Reading mutations in a minibinder against a DUF3617 protein

The binder covers a surface built from strands, neighbouring helices and loops, where methionines lie among arginines. This surface belongs to the target, a DUF3617 domain-containing protein from Burkholderiales. Nothing here is measured: both the structures and the effects of mutations are computed predictions.

Target sequence: MRRFRLAASLGLLLSCLATAAQAQNAPPIKPGLWEVQSERLVNGQPMPDMAQRMKDMPPEARARMEAAMKARGGPNGGMKICHTKESLDQGRWQEAQTRCKTDVGSRSGSVWKWHSSCGEPMVSETNGEVTFTSPESYAVKTSTTMTVKGQARSAQMTMTAKWLGSDCGTVKPFTVPTK

Starting binder, 63 residues in three helices: SDEESKELVKVIKEAIKFIKKKKDLDLALFFWVFFVDAKEMNSDKRDDVEKAIEELEKAIVSL

A model of the two together, with the target as the first chain:
């Protein structure tokens, strides 16, 4: 039986079909401008005082780094993202990188789950879930495990998102497929 | 945007230089968790950001 070769071909076709199917199962949230706030843990530990940890970094590089961290949804600020009806309907709010594969898990009412595997350089496995608390609010939790230099490591992320309004202004859509 | 992606690549490269100097795996992973999401940016420079994140991961696994 050519199950292995058929499975590889079927896998590519299933990836395309899974993407199309996910695009047809839109999350129950409003399109528009959203603000997301993120908290991140490594090995169960919250972010340290990064200003202290980066004191040896040249001052301009440190300032640039601190600004980038704040812009990516730290405790005192949030990242703004634009969810369009088209992107939501097409599932373009999920991971799309080429070295990672995402498998849709259960979609039980307002809780959707998934699993992702990413290959080298840093091989990792992620379990994630999103809870749609209302059309204007959702929360994401992810748990990632990885092995780095033979040592087990973990990372966790919690993201909370709130709807700000229907007009995205100058904020570009989060993901846009070819069309 | 293209400008946002270019700035992000510069920031990731600064992180790579810094973690190679400090040689502290957990500190390096704190940088990684901030940048791993950046690959979802909608930008003409998305491939450059993904490549920079791969270089960060290579630096981490070789510490």
């Amino acid at each position: 039986m050519r199950r292995f070769r058929l499975a590889a071909s079927l896998g590519l076709l299933l990836s395309c079909l899974a993407t199309a199917a996910q695009a047809q199962n839109a999350p129950p949230i409003k399109p528009g401008l959203w603000e997301v706030q993120s908290e991140r843990l490594v090995n169960g530990q919250p972010m340290p005082d990064m200003a202290q940890r980066m004191k040896d970094m040249p001052p301009e590089a440190r300032a640039r780094m601190e600004a980038a961290m704040k812009a990516r949804g730290g405790p005192n600020g949030g990242m703004k993202i634009c969810h369009t009806k088209e992107s939501l309907d097409q599932g373009r709010w999920q991971e799309a990188q080429t070295r990672c594969k995402t498998d849709v898990g259960s979609r039980s009412g307002s809780v959707w789950k998934w699993h992702s595997s990413c290959g080298e350089p840093m091989v990792s496995e992620t379990n994630g879930e999103v809870t749609f608390t209302s059309p204007e609010s959702y929360a994401v939790k992810t748990s990632t495990t990885m092995t780095v230099k033979g040592q087990a490591r973990s990372a966790q992320m919690t993201m909370t998102a709130k709807w700000l309004g229907s007009d995205c202004g100058t904020v570009k859509p989060f993901t846009v497929p070819t069309k | 945007s293209d400008e946002e992606s270019k700035e992000l690549v510069k920031v990731i490269k600064e992180a790579i230089k810094f973690i190679k100097k400090k040689k502290d795996l957990d500190l390096a992973l704190f940088f990684w968790v901030f940048f791993v999401d950046a690959k979802e940016m909608n930008s003409d420079k998305r491939d450059d950001v993904e490549k920079a994140i791969e270089e960060l991961e290579k630096a981490i696994v070789s510490l």

Every mutation is in the binder. Each variant is compared with the parent sequence, meaning the best design up to that point.

What does E50A, in helix 3, do? Result: It is predicted to be harmless. Glu50 only grazes target Gln97 and Thr98, and alanine makes no lasting contact. Elsewhere, binder Asp37 gains a salt bridge to target Arg72 and binder Ile60 leaves target Met122, with no net benefit.

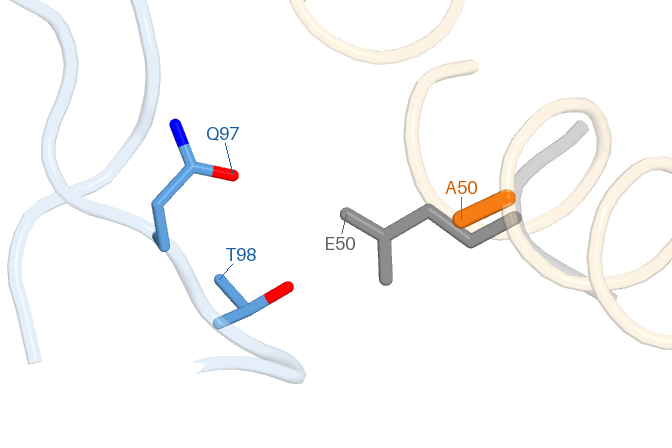
E50A near target Gln97 and Thr98, with the old side chain gray, the new one orange and target residues blue. Throughout, dashed lines are the polar contacts of just the one model drawn; a bond that most other predictions lack is treated as absent in the text.

How does I60S, near the end of helix 3, fare? Result: The score is about the same. Ile60 rests against target Met122, whereas the small, polar serine just brushes Met122 and Val148. This hydrophobic contact seems dispensable, though shifts along helix 2 may compensate.

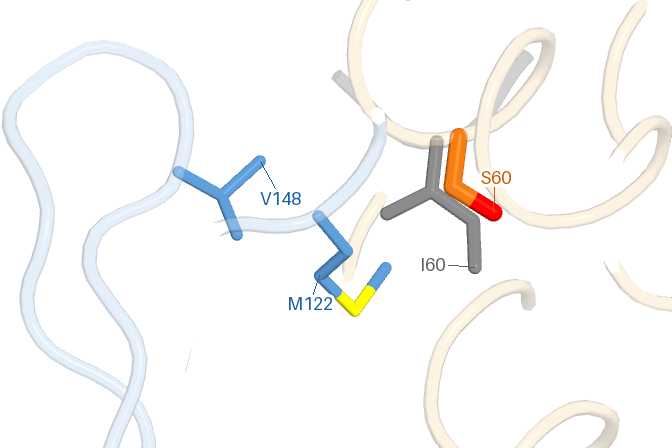
I60S with target Met122 and Val148.

What if E50K reverses a charge in helix 3? Result: Predicted binding is unchanged. Lysine gives up the faint contact with target Gln97 and Thr98 and finds no regular partner. Together with the alanine variant, this suggests that position 50 contributes little in this parent sequence.

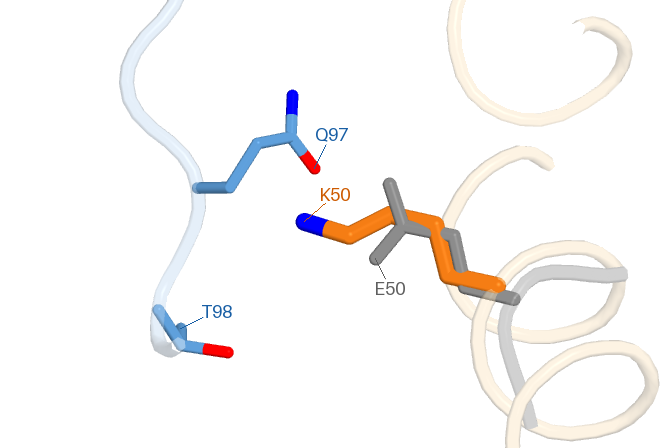
E50K with target Gln97 and Thr98.

What follows from F31D, in helix 2? Result: It is predicted to diminish binding. Phe31 nestles among target Met50, Met54, Met65 and Met69, whose flexible, nonpolar side chains suit an aromatic ring. Aspartate trades that packing for a salt bridge to target Arg53, and binder Leu27 also loses target Met50. The charge pair apparently cannot repay the lost hydrophobic contact.

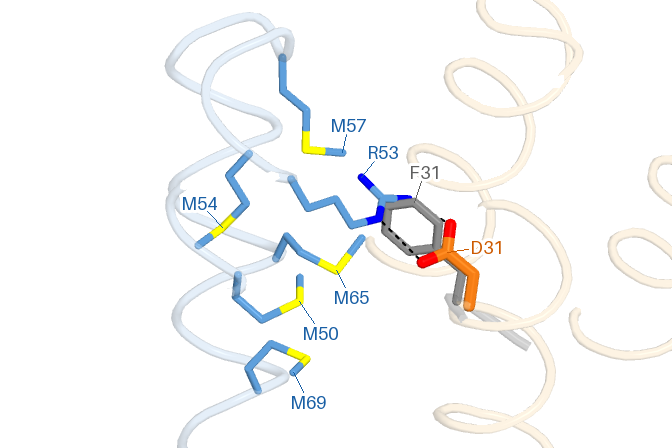
F31D with target Met50, Arg53, Met54, Met65 and Met69.

Does K39R, in helix 2, matter? Result: The mutation is harmless in the prediction. Lys39 lies against target Gln97, while arginine instead comes near the similarly charged target Arg99. Any repulsion seems too weak to register.

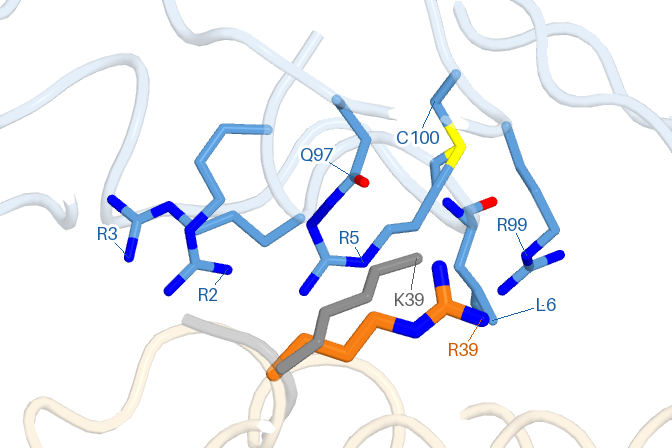
K39R with target Gln97, Arg99 and Cys100.

What about E54V, in helix 3? Result: It is neither superior nor inferior by the score. Glu54 touches target Pro121. Valine keeps that contact and adds target Arg99, so a nonpolar side chain fits here without evident gain.

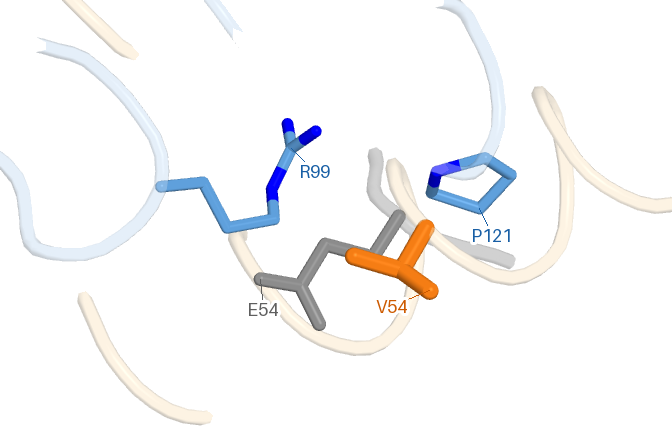
E54V with target Arg99 and Pro121.

How does N42R, in the loop after helix 2, compare? Result: Predicted binding holds steady. Asn42 leans on target Thr175, but the longer arginine settles on no target residue. Binder Asp37 gains a salt bridge to target Arg72, which may offset the loss.

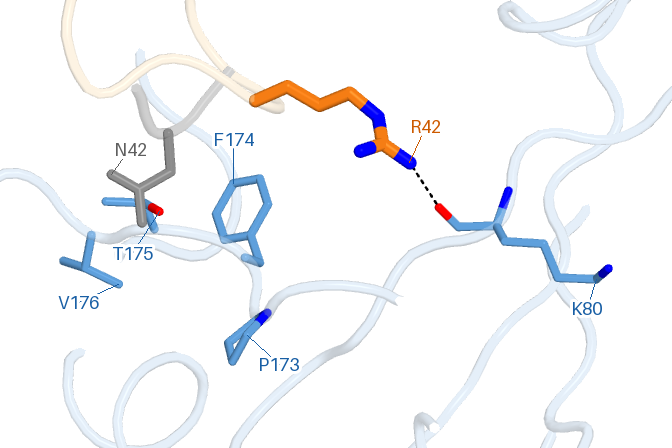
N42R with target Pro173, Phe174 and Thr175.

What happens with V61I, at the end of helix 3? Result: It is expected to be harmless. Valine contacts target Met122 and the larger isoleucine contacts Pro121 instead, exchanging one nonpolar partner for another. A new hydrogen bond from binder Glu57 to the target Met122 backbone brings no clear advantage.

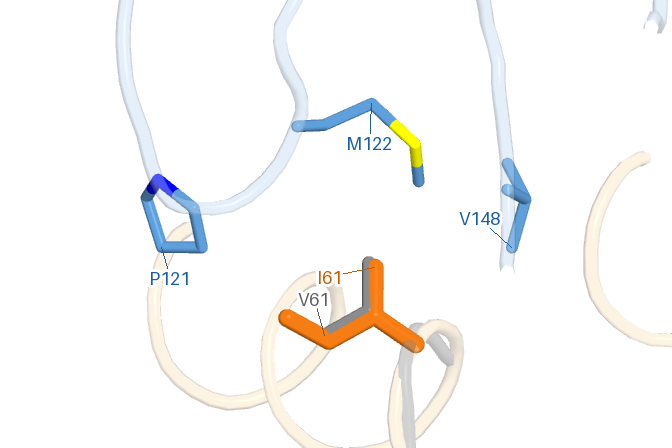
V61I with target Pro121, Met122 and Val148.

What is the effect of L25V, at the start of helix 2? Result: The score hardly moves. Like leucine, valine sits against target Val148, and it adds Arg153, while binder Ile60 loses target Met122. Either aliphatic side chain appears to serve.

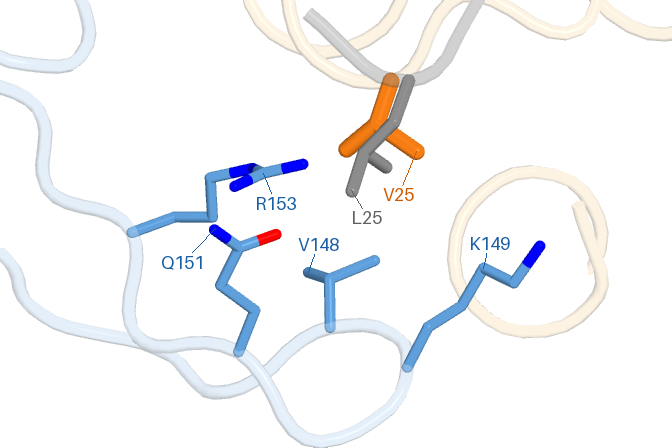
L25V with target Val148 and Arg153.

How does the charge reversal E40K, in helix 2, turn out? Result: No change in binding is predicted. Glu40 skims target Glu95 and Phe174, whereas lysine makes fuller contact with both and with Met79. A positive charge near Glu95 looks suitable, so the contacts do not explain the flat outcome.

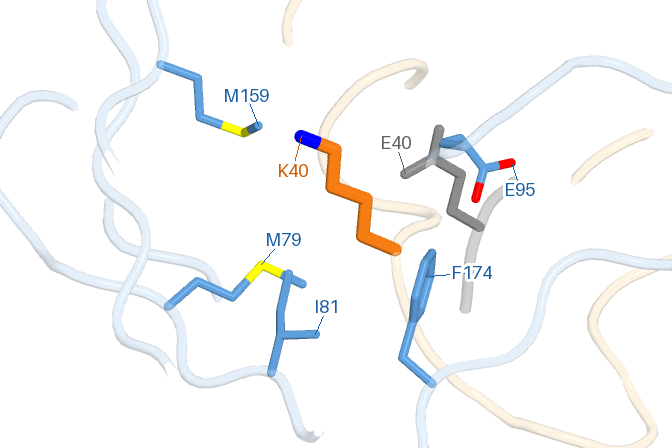
E40K with target Met79, Glu95 and Phe174, the old binder overlaid on the new pose.

What does A38K, in helix 2, bring? Result: It scores level with the parent sequence. Ala38 has only marginal contact with target Arg72. Lysine lies along that residue and forms backbone hydrogen bonding with it, but also approaches the positive target Arg40. These effects may cancel.

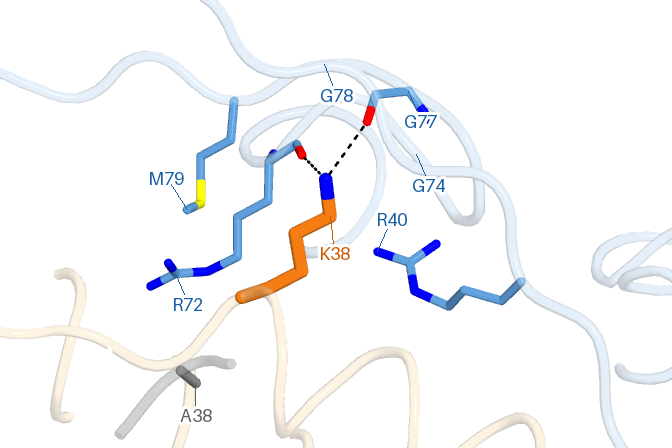
A38K with target Arg40 and Arg72, the old binder overlaid on the new pose.

What comes of E14R, in helix 1? Result: It is predicted to be harmless. Arginine keeps the glutamate's contact with target Ala61 and extends to Met65, while binder Glu7 stops resting against target Arg64. The position evidently tolerates a long side chain of either charge.

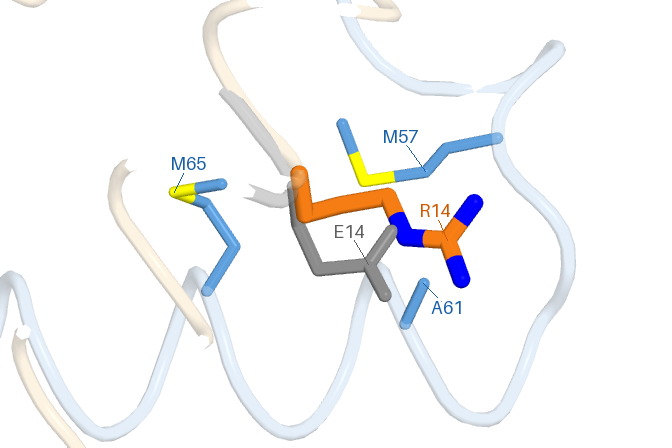
E14R with target Ala61 and Met65.

What if A38P puts proline into helix 2? Result: Modelled binding stays much the same. A glancing contact with target Arg72 gives way to equally light ones with Glu95 and Phe174, and binder Lys39 gains target Met79. Proline often disturbs helices, but may be tolerated this near the helix end.

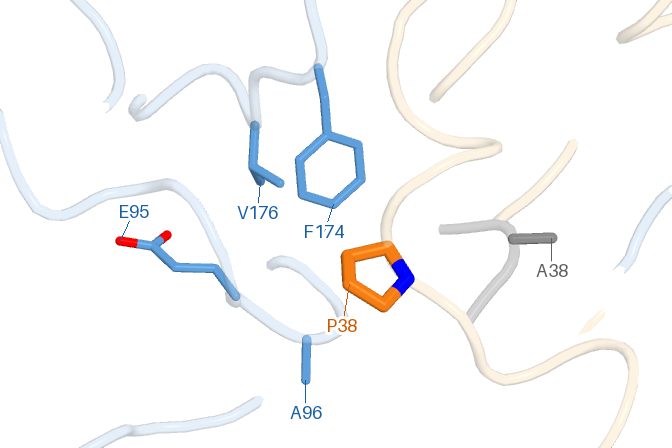
A38P with target Glu95 and Phe174, the old binder overlaid on the new pose.

Does S62Q, at the tip of helix 3, have an effect? Result: The prediction shows essentially none. Neither serine nor glutamine keeps contact with the target, as fits a polar position away from the interface.

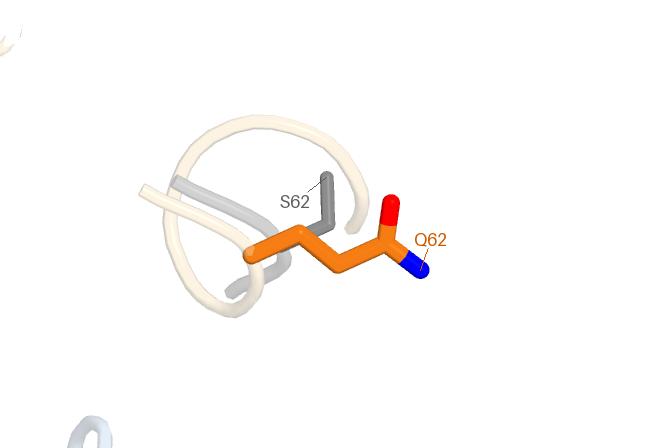
S62Q, with no target residue near enough to be drawn.

What does K45P, in the loop before helix 3, do? Result: It is predicted to boost binding, and this variant becomes the parent sequence. Neither lysine nor proline holds a contact with the target, so the effect is probably indirect. Binder Phe30 moves from target Pro46 and Pro48 to Met50 and Met69, binder Phe31 releases Met50, and binder Asp26 gains target Val42. Proline restricts the backbone and may steady the loop, letting helix 2 seat differently, though the contacts alone do not establish this.

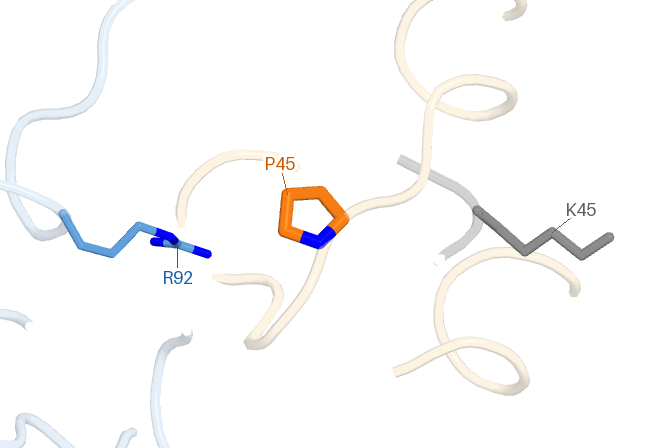
K45P with target Arg92, the old binder overlaid on the new pose.

With Pro45 in place, how does V33S, in helix 2, fare? Result: It is predicted to be harmless. Val33 contacts target Arg40 and Ala155, and serine retains only Arg40. Binder Phe30 and Trp32 also shed some packing, while binder Asp37 moves against Arg40 and loses its hydrogen bond to target Ser38. The contacts leave unclear why these losses cost so little.

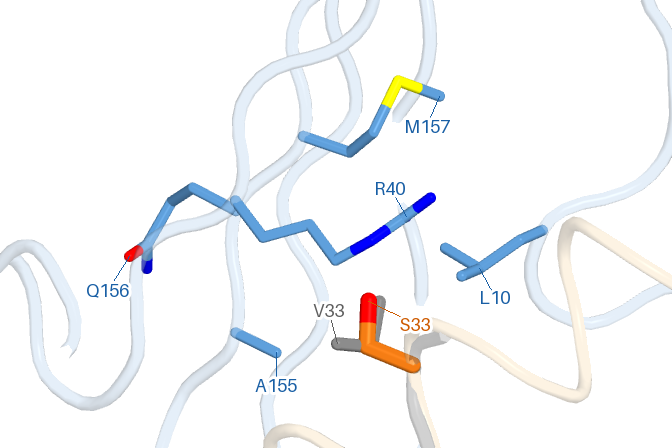
V33S with target Arg40 and Ala155.

What if E57Q removes a charge from helix 3? Result: The score stays near that of the parent sequence. The salt bridge from Glu57 to target Arg99 becomes a hydrogen bond. Glutamine still lies against target Pro121 and Met122, although the hydrogen bond to the Met122 backbone goes. A neutral polar group seems sufficient.

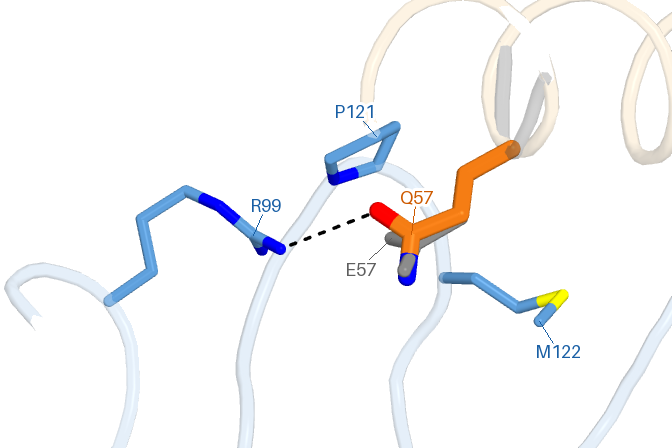
E57Q with target Arg99, Pro121 and Met122.

How does E14D, in helix 1, compare? Result: It is superior by the score and is carried forward. Aspartate keeps the contact with target Ala61 and forms a salt bridge to target Arg64, which binder Glu7 gives up. Since glutamate and arginine at position 14 score alike, charge alone is an unlikely explanation. The shorter side chain may hold its carboxylate in a better place for Arg64.

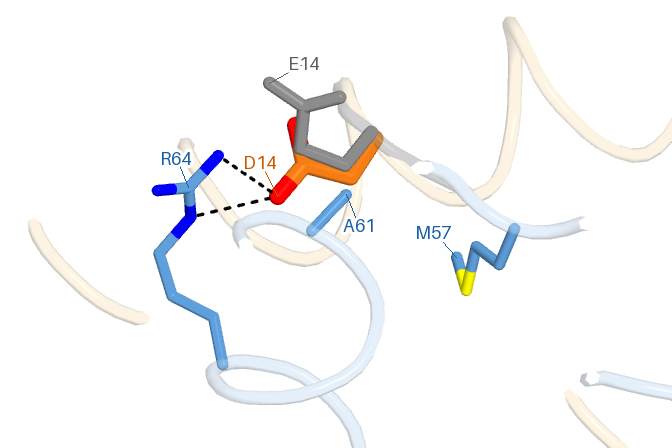
E14D with target Met57, Ala61 and Arg64.

The best design overall carries K45P and E14D. It is far superior to the starting binder by the score, and its interface is predicted with confidence.

Final binder: SDEESKELVKVIKDAIKFIKKKKDLDLALFFWVFFVDAKEMNSDPRDDVEKAIEELEKAIVSL

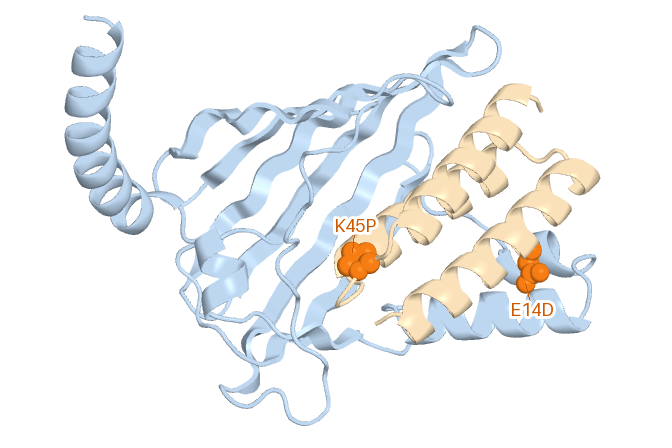
The final complex, with the target pale blue, the binder pale orange and the side chains changed by K45P and E14D as orange spheres.

The predictions favor a binder that presents large hydrophobic side chains to the target's methionines. Helix 2 carries most of this interface. Binder Phe31 meets target Met54, Met65 and Met69, with binder Phe18, Phe30, Phe34 and Phe35 covering the same methionine-rich region. Binder Leu29 and Trp32 cover target Met122 and Met146, and binder Met41 meets target Met79, Ile81 and Met159. Of these positions only 31 is tested by mutation, so the others' importance is inferred from their contacts.

Around that core, the predictions favor a short acidic side chain at binder position 14, facing target Arg64, and proline at loop position 45. Binder Asp24 and Asp37 pair with target Arg53 and Arg40 in the final model, while position 57 accepts an acid or an amide toward target Arg99. Binder positions 38, 50 and 62 tolerate the substitutions tried, and extra contacts at the rim bring no automatic gain. The change to avoid is giving up the aromatic ring at position 31 for a small charged group, even one that finds a salt bridge.